# Designing a minibinder against a bacterial bS18 acetyltransferase

The binder covers a broad surface of its target, the bacterial [ribosomal protein bS18]-alanine N-acetyltransferase. Strands cross the middle of this surface, bordered by helices and by loops bearing aromatic side chains. Every structure and binding effect described here comes from computation, and none from measurement.

Target sequence: MNIRASEETDLARILQIENSVFQNSAWTRAMISDELTLNVDRKTWVIDSNKELVGYCMLRYGPNEVHLVNMAVDPSLQKMGIGKKLLIHFLDNIPKYSSAYLEVKRGNFPAIKLYLNAGFKDISIREGYYPDGEDAIVMCLNK

Starting binder, 82 residues: ESEEKRAVRRALRPYFPDDADIEPEKIEDGDDPIYRVTVRVRNARGRTSEQYYIARVVPDGDDPETERPLRVYLIDRVVFDQ

Each variant is built on the best design so far, called the reference, and compared with it. Edited residues always belong to the binder.

## The binder's sheet

Our model estimates that glutamate in place of Tyr52, with arginine in place of Tyr73, greatly diminishes binding. In the reference, Tyr52 on strand 3 rests against target Pro131. Tyr73 on strand 4 lies against target Arg60 and Val69 and hydrogen-bonds to His67. The variant has no reliable placement, so its contacts are unknown, though arginine beside target Arg60 could bring repulsion.

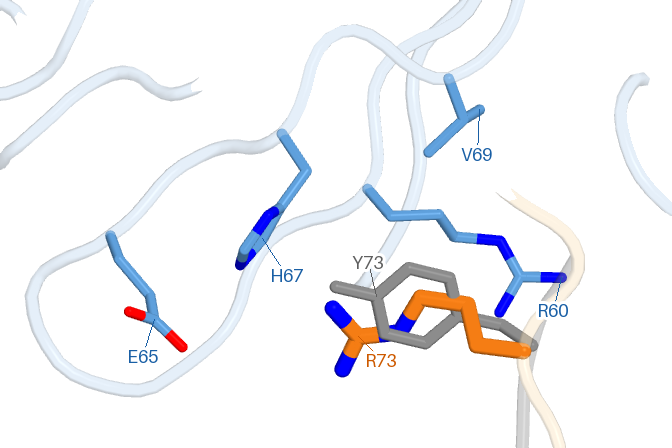
Arginine in place of Tyr73 near target Arg60, His67 and Val69, with the old side chain gray, the new one orange and target residues blue. Only one of the repeated predictions is pictured each time, with dashes for its possible hydrogen bonds; the text goes by what most predictions agree on, which may be fewer bonds.

In a word, the prediction for phenylalanine in place of Ile54, with isoleucine in place of Arg77, is "worse." On strand 3, Phe54 keeps target Tyr129 and adds Tyr130. On strand 5, Ile77 retains target Phe22 and Tyr130 and packs against Lys105, whose positive charge lay close to the arginine's. These apparently helpful contacts do not explain the decline.

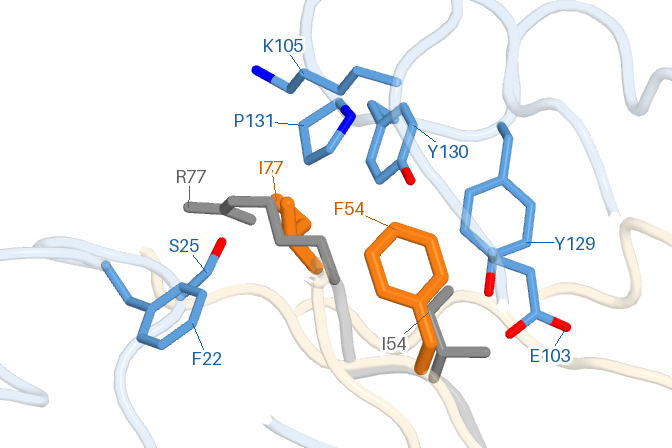
Isoleucine in place of Arg77 and phenylalanine in place of Ile54, near target Phe22, Lys105, Tyr129 and Tyr130.

The variant with leucine in place of Arg36 and glutamate in place of Arg77 is expected to lose much of its affinity. Arg36, on strand 2, donates a hydrogen bond to the backbone of target Gly128, which leucine's side chain cannot do. Glutamate reverses the charge facing target Lys105. With no dependable model of the complex, the two effects cannot be separated.

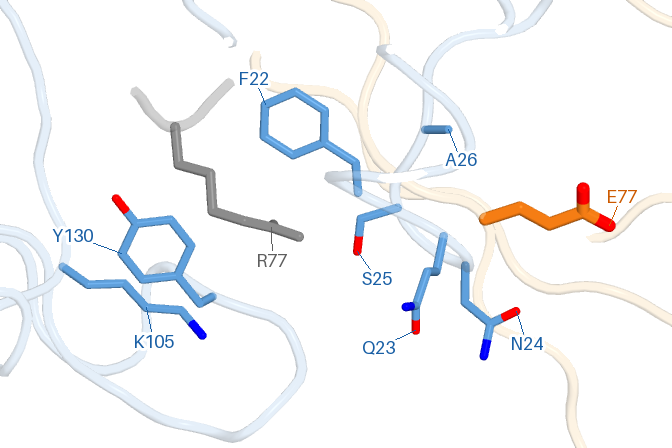
Glutamate in place of Arg77, overlaid on the reference pose near target Phe22, Lys105 and Tyr130.

For tryptophan in place of Tyr53 and methionine in place of Leu74, the computed call is a large loss. The original residues, on strands 3 and 4, both press against target Trp27 and Met31. The model cannot dock the variant convincingly. Both replacements remain hydrophobic, so this patch may be particular about shape.

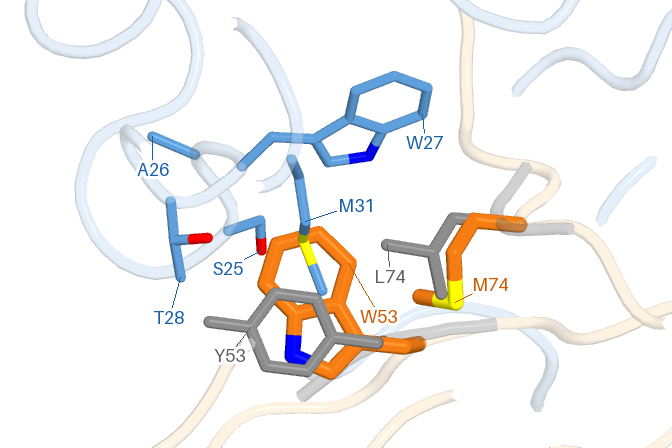
Tryptophan in place of Tyr53 and methionine in place of Leu74, near target Trp27 and Met31.

The model estimates that phenylalanine in place of Tyr52, with asparagine in place of Ile54, weakens binding. Phe52 keeps target Pro131 and adds Asn24. Asn54 still touches target Tyr129 and hydrogen-bonds to its backbone, while binder Tyr15 stops packing on target Asp34. The new bond may not repay the cost of taking a polar amide out of water.

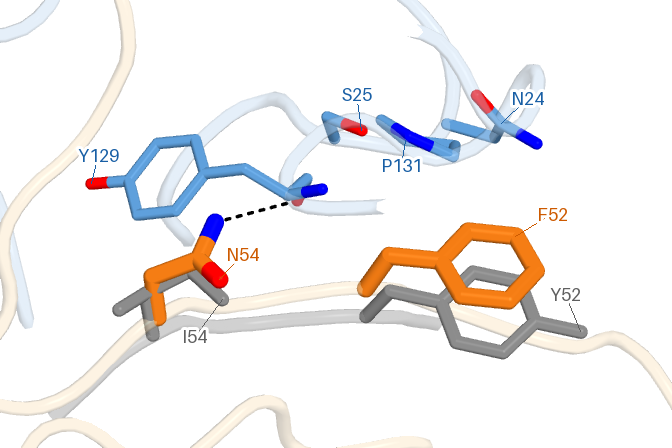
Phenylalanine in place of Tyr52 and asparagine in place of Ile54, near target Asn24, Tyr129 and Pro131.

## Strand 4 and the binder's loops

Leucine in place of Tyr73, with serine in place of Phe80, comes out "worse" in the prediction. Leu73 only grazes target Arg60 and lacks tyrosine's hydrogen bond. Phe80, in the terminal loop, nestles among target Met71, Val73, Gly83, Leu114 and Tyr115, whereas Ser80 offers just a backbone hydrogen bond to target Asn108. Lost packing at either position could account for the result.

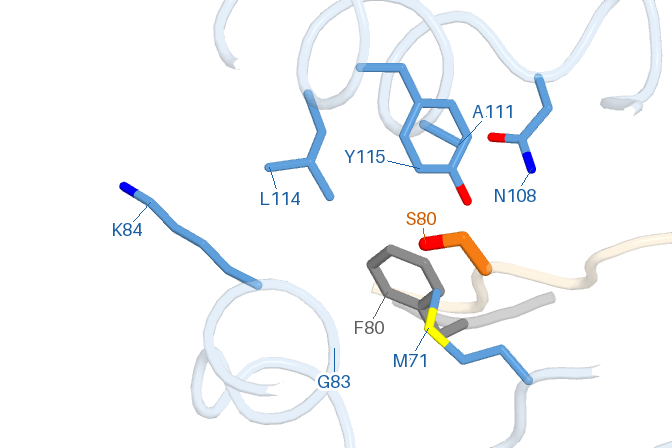
Serine in place of Phe80, near target Met71, Asn108, Leu114 and Tyr115.

With glutamate in place of Arg36 and alanine in place of Ile75, affinity is expected to fall sharply. Ile75, in the loop after strand 4, covers target His67, Val69 and Tyr129, a span too wide for alanine. Glutamate cannot take over arginine's bond to the backbone of target Gly128. Either might be why no clear binding mode emerges.

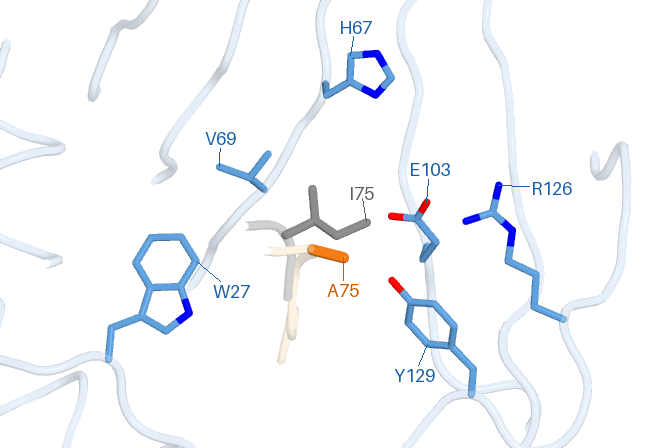
Alanine in place of Ile75, near target His67, Val69 and Tyr129.

The computed verdict on lysine in place of Tyr73 and alanine in place of Arg77 is a heavy loss. The variant's placement is uncertain. Lysine would remove the ring and put positive charge beside target Arg60, while alanine would give up most of the reach toward target Phe22 and Tyr130.

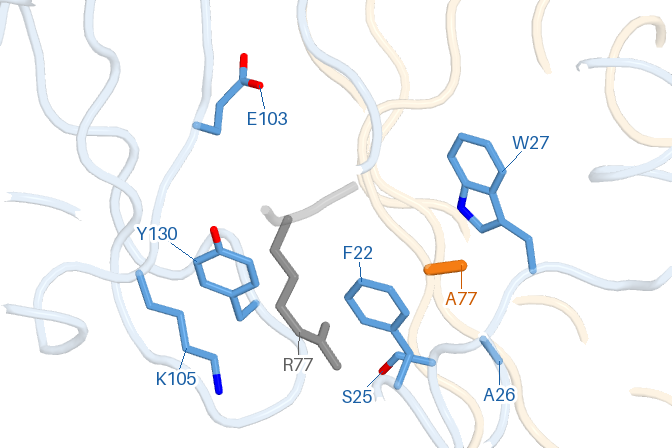
Alanine in place of Arg77, overlaid on the reference pose near target Phe22, Lys105 and Tyr130.

By the model's estimate, aspartate in place of Ile34, with arginine in place of Ile75, reduces binding. On strand 2, Asp34 adds a salt bridge to isoleucine's packing on target Arg126, but sits near the like-charged target Glu103. Arg75 merely brushes target Trp27 and Val69. The binder shifts: its Arg56 trades target Glu65 for Glu103, and its Tyr73 loses the bond to target His67. The new salt bridges seem not to compensate.

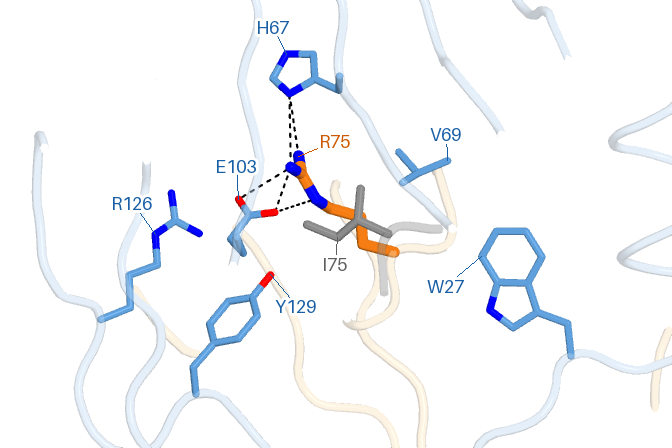
Arginine in place of Ile75, near target Trp27, His67, Val69 and Tyr129.

## The binder's helix and hydrophobic strand contacts

For lysine in place of Tyr15 and valine in place of Ile27, the forecast is "much worse." Tyr15, on helix 1, lies across target Ala30, Met31 and Asp34, hydrogen-bonding to the aspartate. Ile27, on strand 1, touches target Tyr129. Lysine could in principle pair with that aspartate, but no trustworthy complex results, perhaps because both edits sacrifice packing surface.

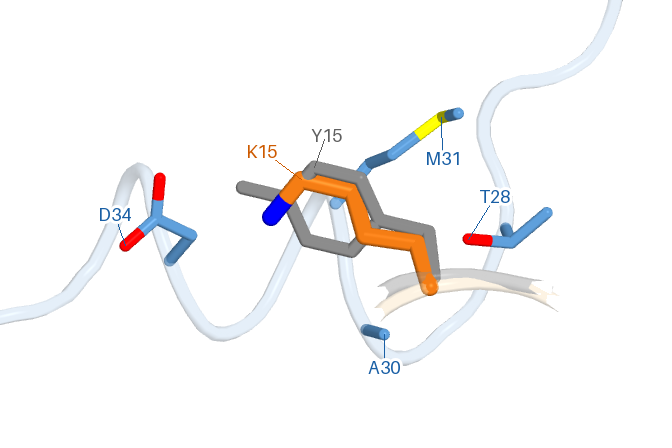
Lysine in place of Tyr15, near target Ala30, Met31 and Asp34.

The variant with leucine in place of Ile54 and isoleucine in place of Val78 is predicted to lose a great deal of affinity. Ile54 meets target Tyr129, and Val78, on strand 5, fits against target Leu68, Met71 and Tyr115. The model finds no settled arrangement, and the reference contacts do not explain why such conservative edits cost so much.

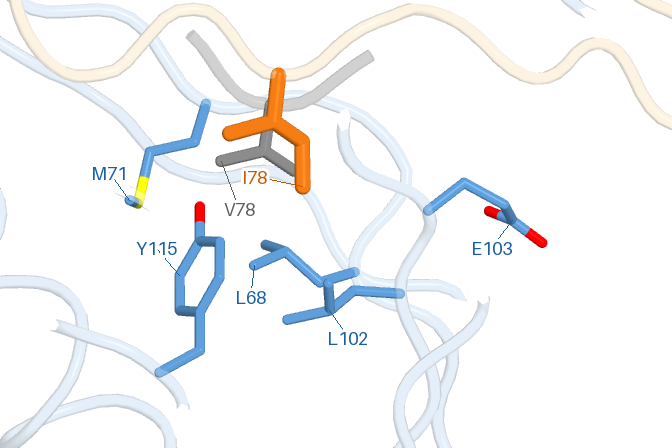
Isoleucine in place of Val78, near target Leu68, Met71 and Tyr115.

The modelled call for methionine in place of Tyr15 and glutamate in place of Tyr73 is a large loss. This complex, too, is unresolved. The edits remove the tyrosines that hydrogen-bond to target Asp34 and His67. Glutamate might be expected to suit target Arg60, so charge repulsion alone is unlikely to explain the trouble with variants at position 73.

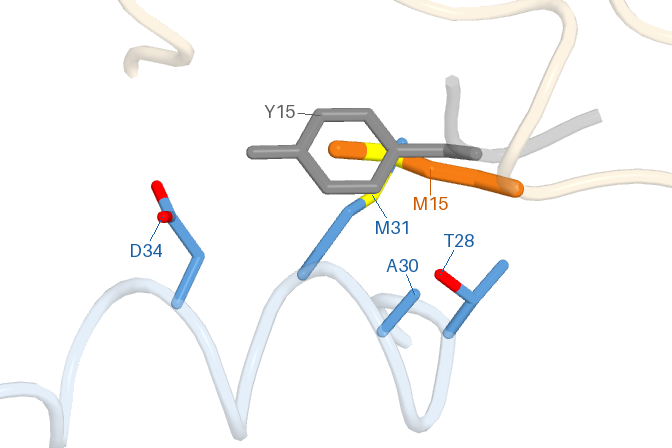
Methionine in place of Tyr15, near target Ala30, Met31 and Asp34.

## Around the target's Val69

Our model estimates that glutamate in place of Tyr52, with serine in place of Asp76, greatly boosts binding. Glu52 gives up target Pro131 and has no lasting partner. In the loop before strand 5, Asp76 lay near target Glu18, another negative charge. Ser76 removes that pairing, keeps the contact with target Trp27 and the backbone bond to Val69, and adds Asn70. Binder Arg56 loses its bond to target His67, while binder Tyr73 now packs there.

Relief of repulsion is a plausible cause, although neither edit is tested alone. Since Glu52 is tolerated here, suspicion in the first variant falls on Arg73. This design becomes the reference, carrying Glu52 and Ser76 forward.

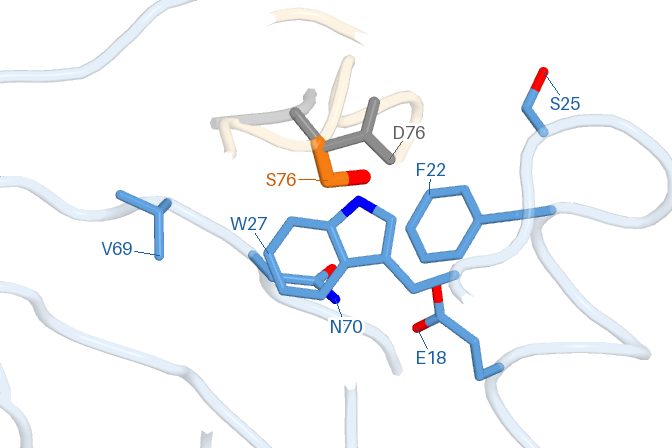
Serine in place of Asp76, near target Glu18, Trp27, Val69 and Asn70.

Glutamine in place of Glu4, with arginine in place of Tyr73, is predicted to be "far worse." Glu4, on helix 1, makes no regular contact with the target, whereas Tyr73 now packs against target Arg60, His67 and Val69. The variant cannot be placed reliably, and losing the tyrosine is the likelier reason.

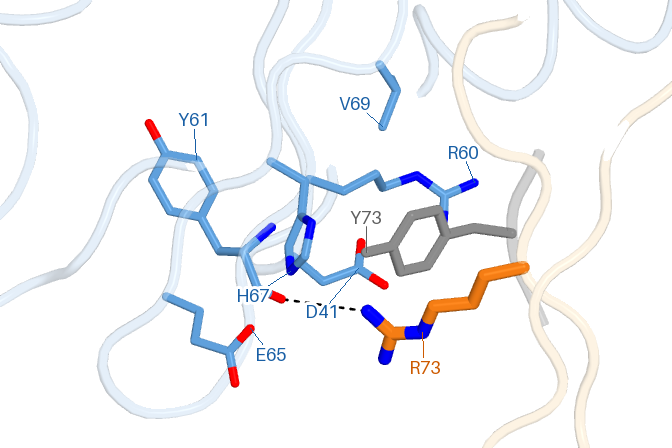
Arginine in place of Tyr73, near target Arg60, Glu65, His67 and Val69.

With serine in place of Thr66 and glutamate in place of Ile75, expected affinity drops steeply. Thr66 sits in a loop with no consistent target contact, while Ile75 rests on target His67 and Val69. No credible complex appears. As with alanine and arginine, glutamate probably cannot reproduce isoleucine's hydrophobic fit.

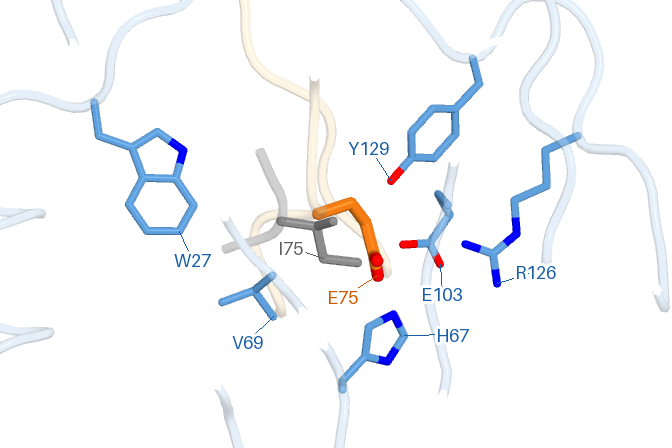
Glutamate in place of Ile75, near target Trp27, His67 and Val69.

For phenylalanine in place of Tyr73 and tyrosine in place of Leu74, the computed call is a major loss. Phe73 lies along target Arg60, Tyr61, Gly62 and His67, with a backbone bond to Arg60 but no hydrogen bond to His67. Tyr74 abandons leucine's partners, target Trp27 and Met31, for Arg60, His67 and Val69, which Tyr73 used to cover. This suggests the strand has slipped out of position.

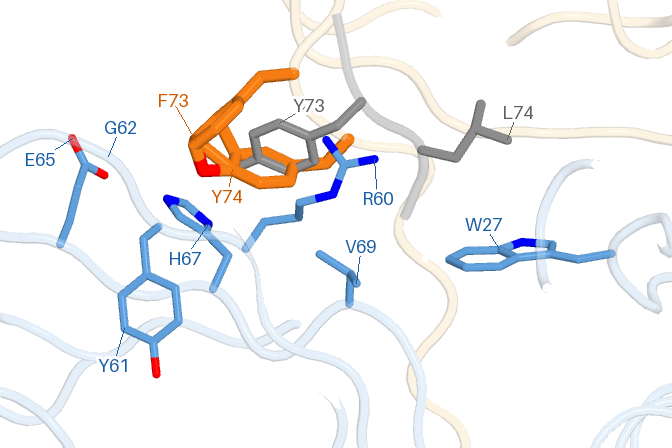
Phenylalanine in place of Tyr73 and tyrosine in place of Leu74, near target Trp27, Arg60, His67 and Val69.

## The terminal strand and its neighbors

The model estimates that glutamate in place of Arg77, with leucine in place of Val78, strengthens binding. In the current reference, Arg77 leans toward target Tyr129, Tyr130 and Pro131, and Val78 touches only target Asn70. Glu77 forms a salt bridge with target Lys105, packs on Phe22 and Tyr130, and makes a backbone bond with Met71. Leu78 reaches target Leu68, Asn70, Met71 and Leu102. Elsewhere, binder Val79 gains a backbone bond with target Val73, and binder Arg71 pairs with target Asp41.

Complementary charge and fuller packing may both help. Glu77 fared badly alongside Leu36, so that loss may reflect the missing Arg36 or the earlier background. This variant becomes the reference, adding Glu77 and Leu78.

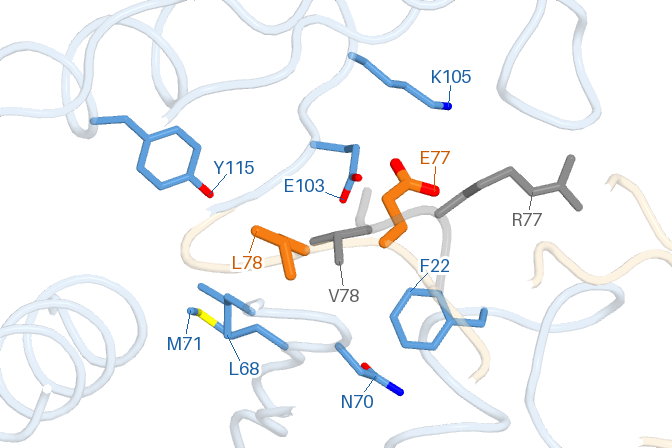
Glutamate in place of Arg77 and leucine in place of Val78, near target Phe22, Leu68, Met71 and Lys105.

Summed up briefly, lysine in place of Tyr73 with leucine in place of Ile75 is predicted to be "much worse." Both original residues cover target His67 and Val69, and the variant has no well-defined position. Losing the tyrosine fits the earlier pattern, so leucine's own effect remains unknown.

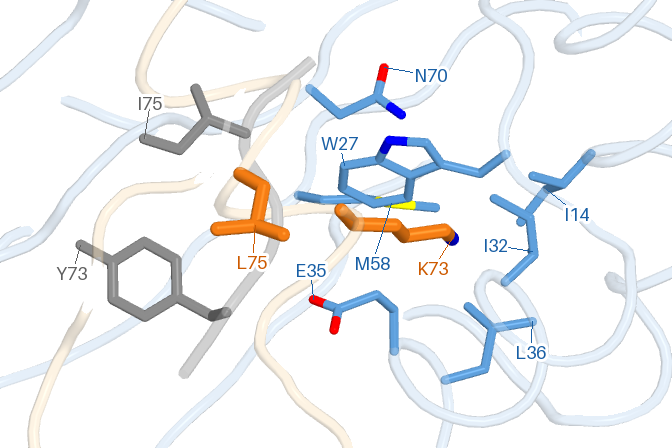
Lysine in place of Tyr73 and leucine in place of Ile75, overlaid on the reference pose with target Trp27, Met58 and Asn70.

The variant with serine in place of Tyr53 and glutamate in place of Asp81 is expected to bind far more weakly. Ser53 loses target Trp27 and Met31. In the terminal loop, Glu81 packs on target Val73, which aspartate only skimmed. Binder residues 77 and 79 lose their backbone bonds to target Met71 and Val73. Removing the ring may loosen the wider interface, despite new contacts elsewhere.

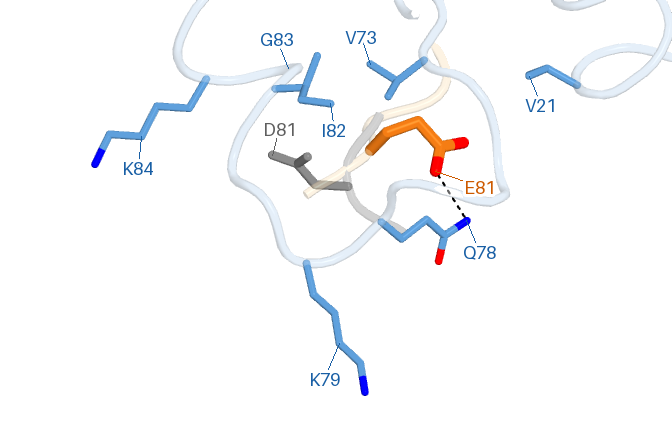
Glutamate in place of Asp81, near target Val73, Lys79 and Gly83.

## What this target wants

The best design carries Glu52, Ser76, Glu77 and Leu78. It is predicted to bind far better than the start, with a confidently modelled interface.

Final sequence: ESEEKRAVRRALRPYFPDDADIEPEKIEDGDDPIYRVTVRVRNARGRTSEQEYIARVVPDGDDPETERPLRVYLISELVFDQ

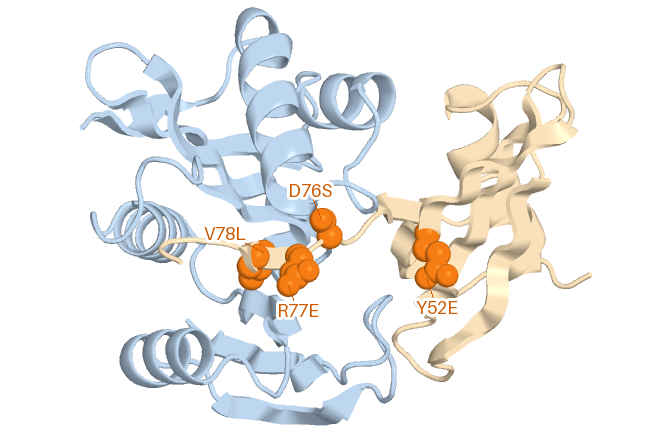
The final complex, with the target pale blue, the binder pale orange and side chains that differ from the start as orange spheres.

The predictions favor a binder whose residues 76 to 79 form backbone bonds with target Val69, Met71 and Val73. Along that stretch, they favor small, neutral Ser76 near target Glu18, acidic Glu77 facing target Lys105, and hydrophobic Leu78 against target Leu68 and Leu102. Binder Phe80 supplies a ring beside target Leu114 and Tyr115.

They also favor keeping binder Tyr73 and Ile75 over target His67 and Val69, binder Tyr53 and Leu74 on target Trp27 and Met31, and binder Tyr15 against target Met31 and Asp34. At the target's Tyr129 loop, Ile54 provides packing and Arg36 donates hydrogen bonds. Binder position 52 can do without its ring.

The predictions argue against shrinking the aromatic contacts, placing charge at binder position 73 or 75, or assuming that a conservative swap is harmless. Because every edit comes paired with another, these preferences are inferences about individual positions.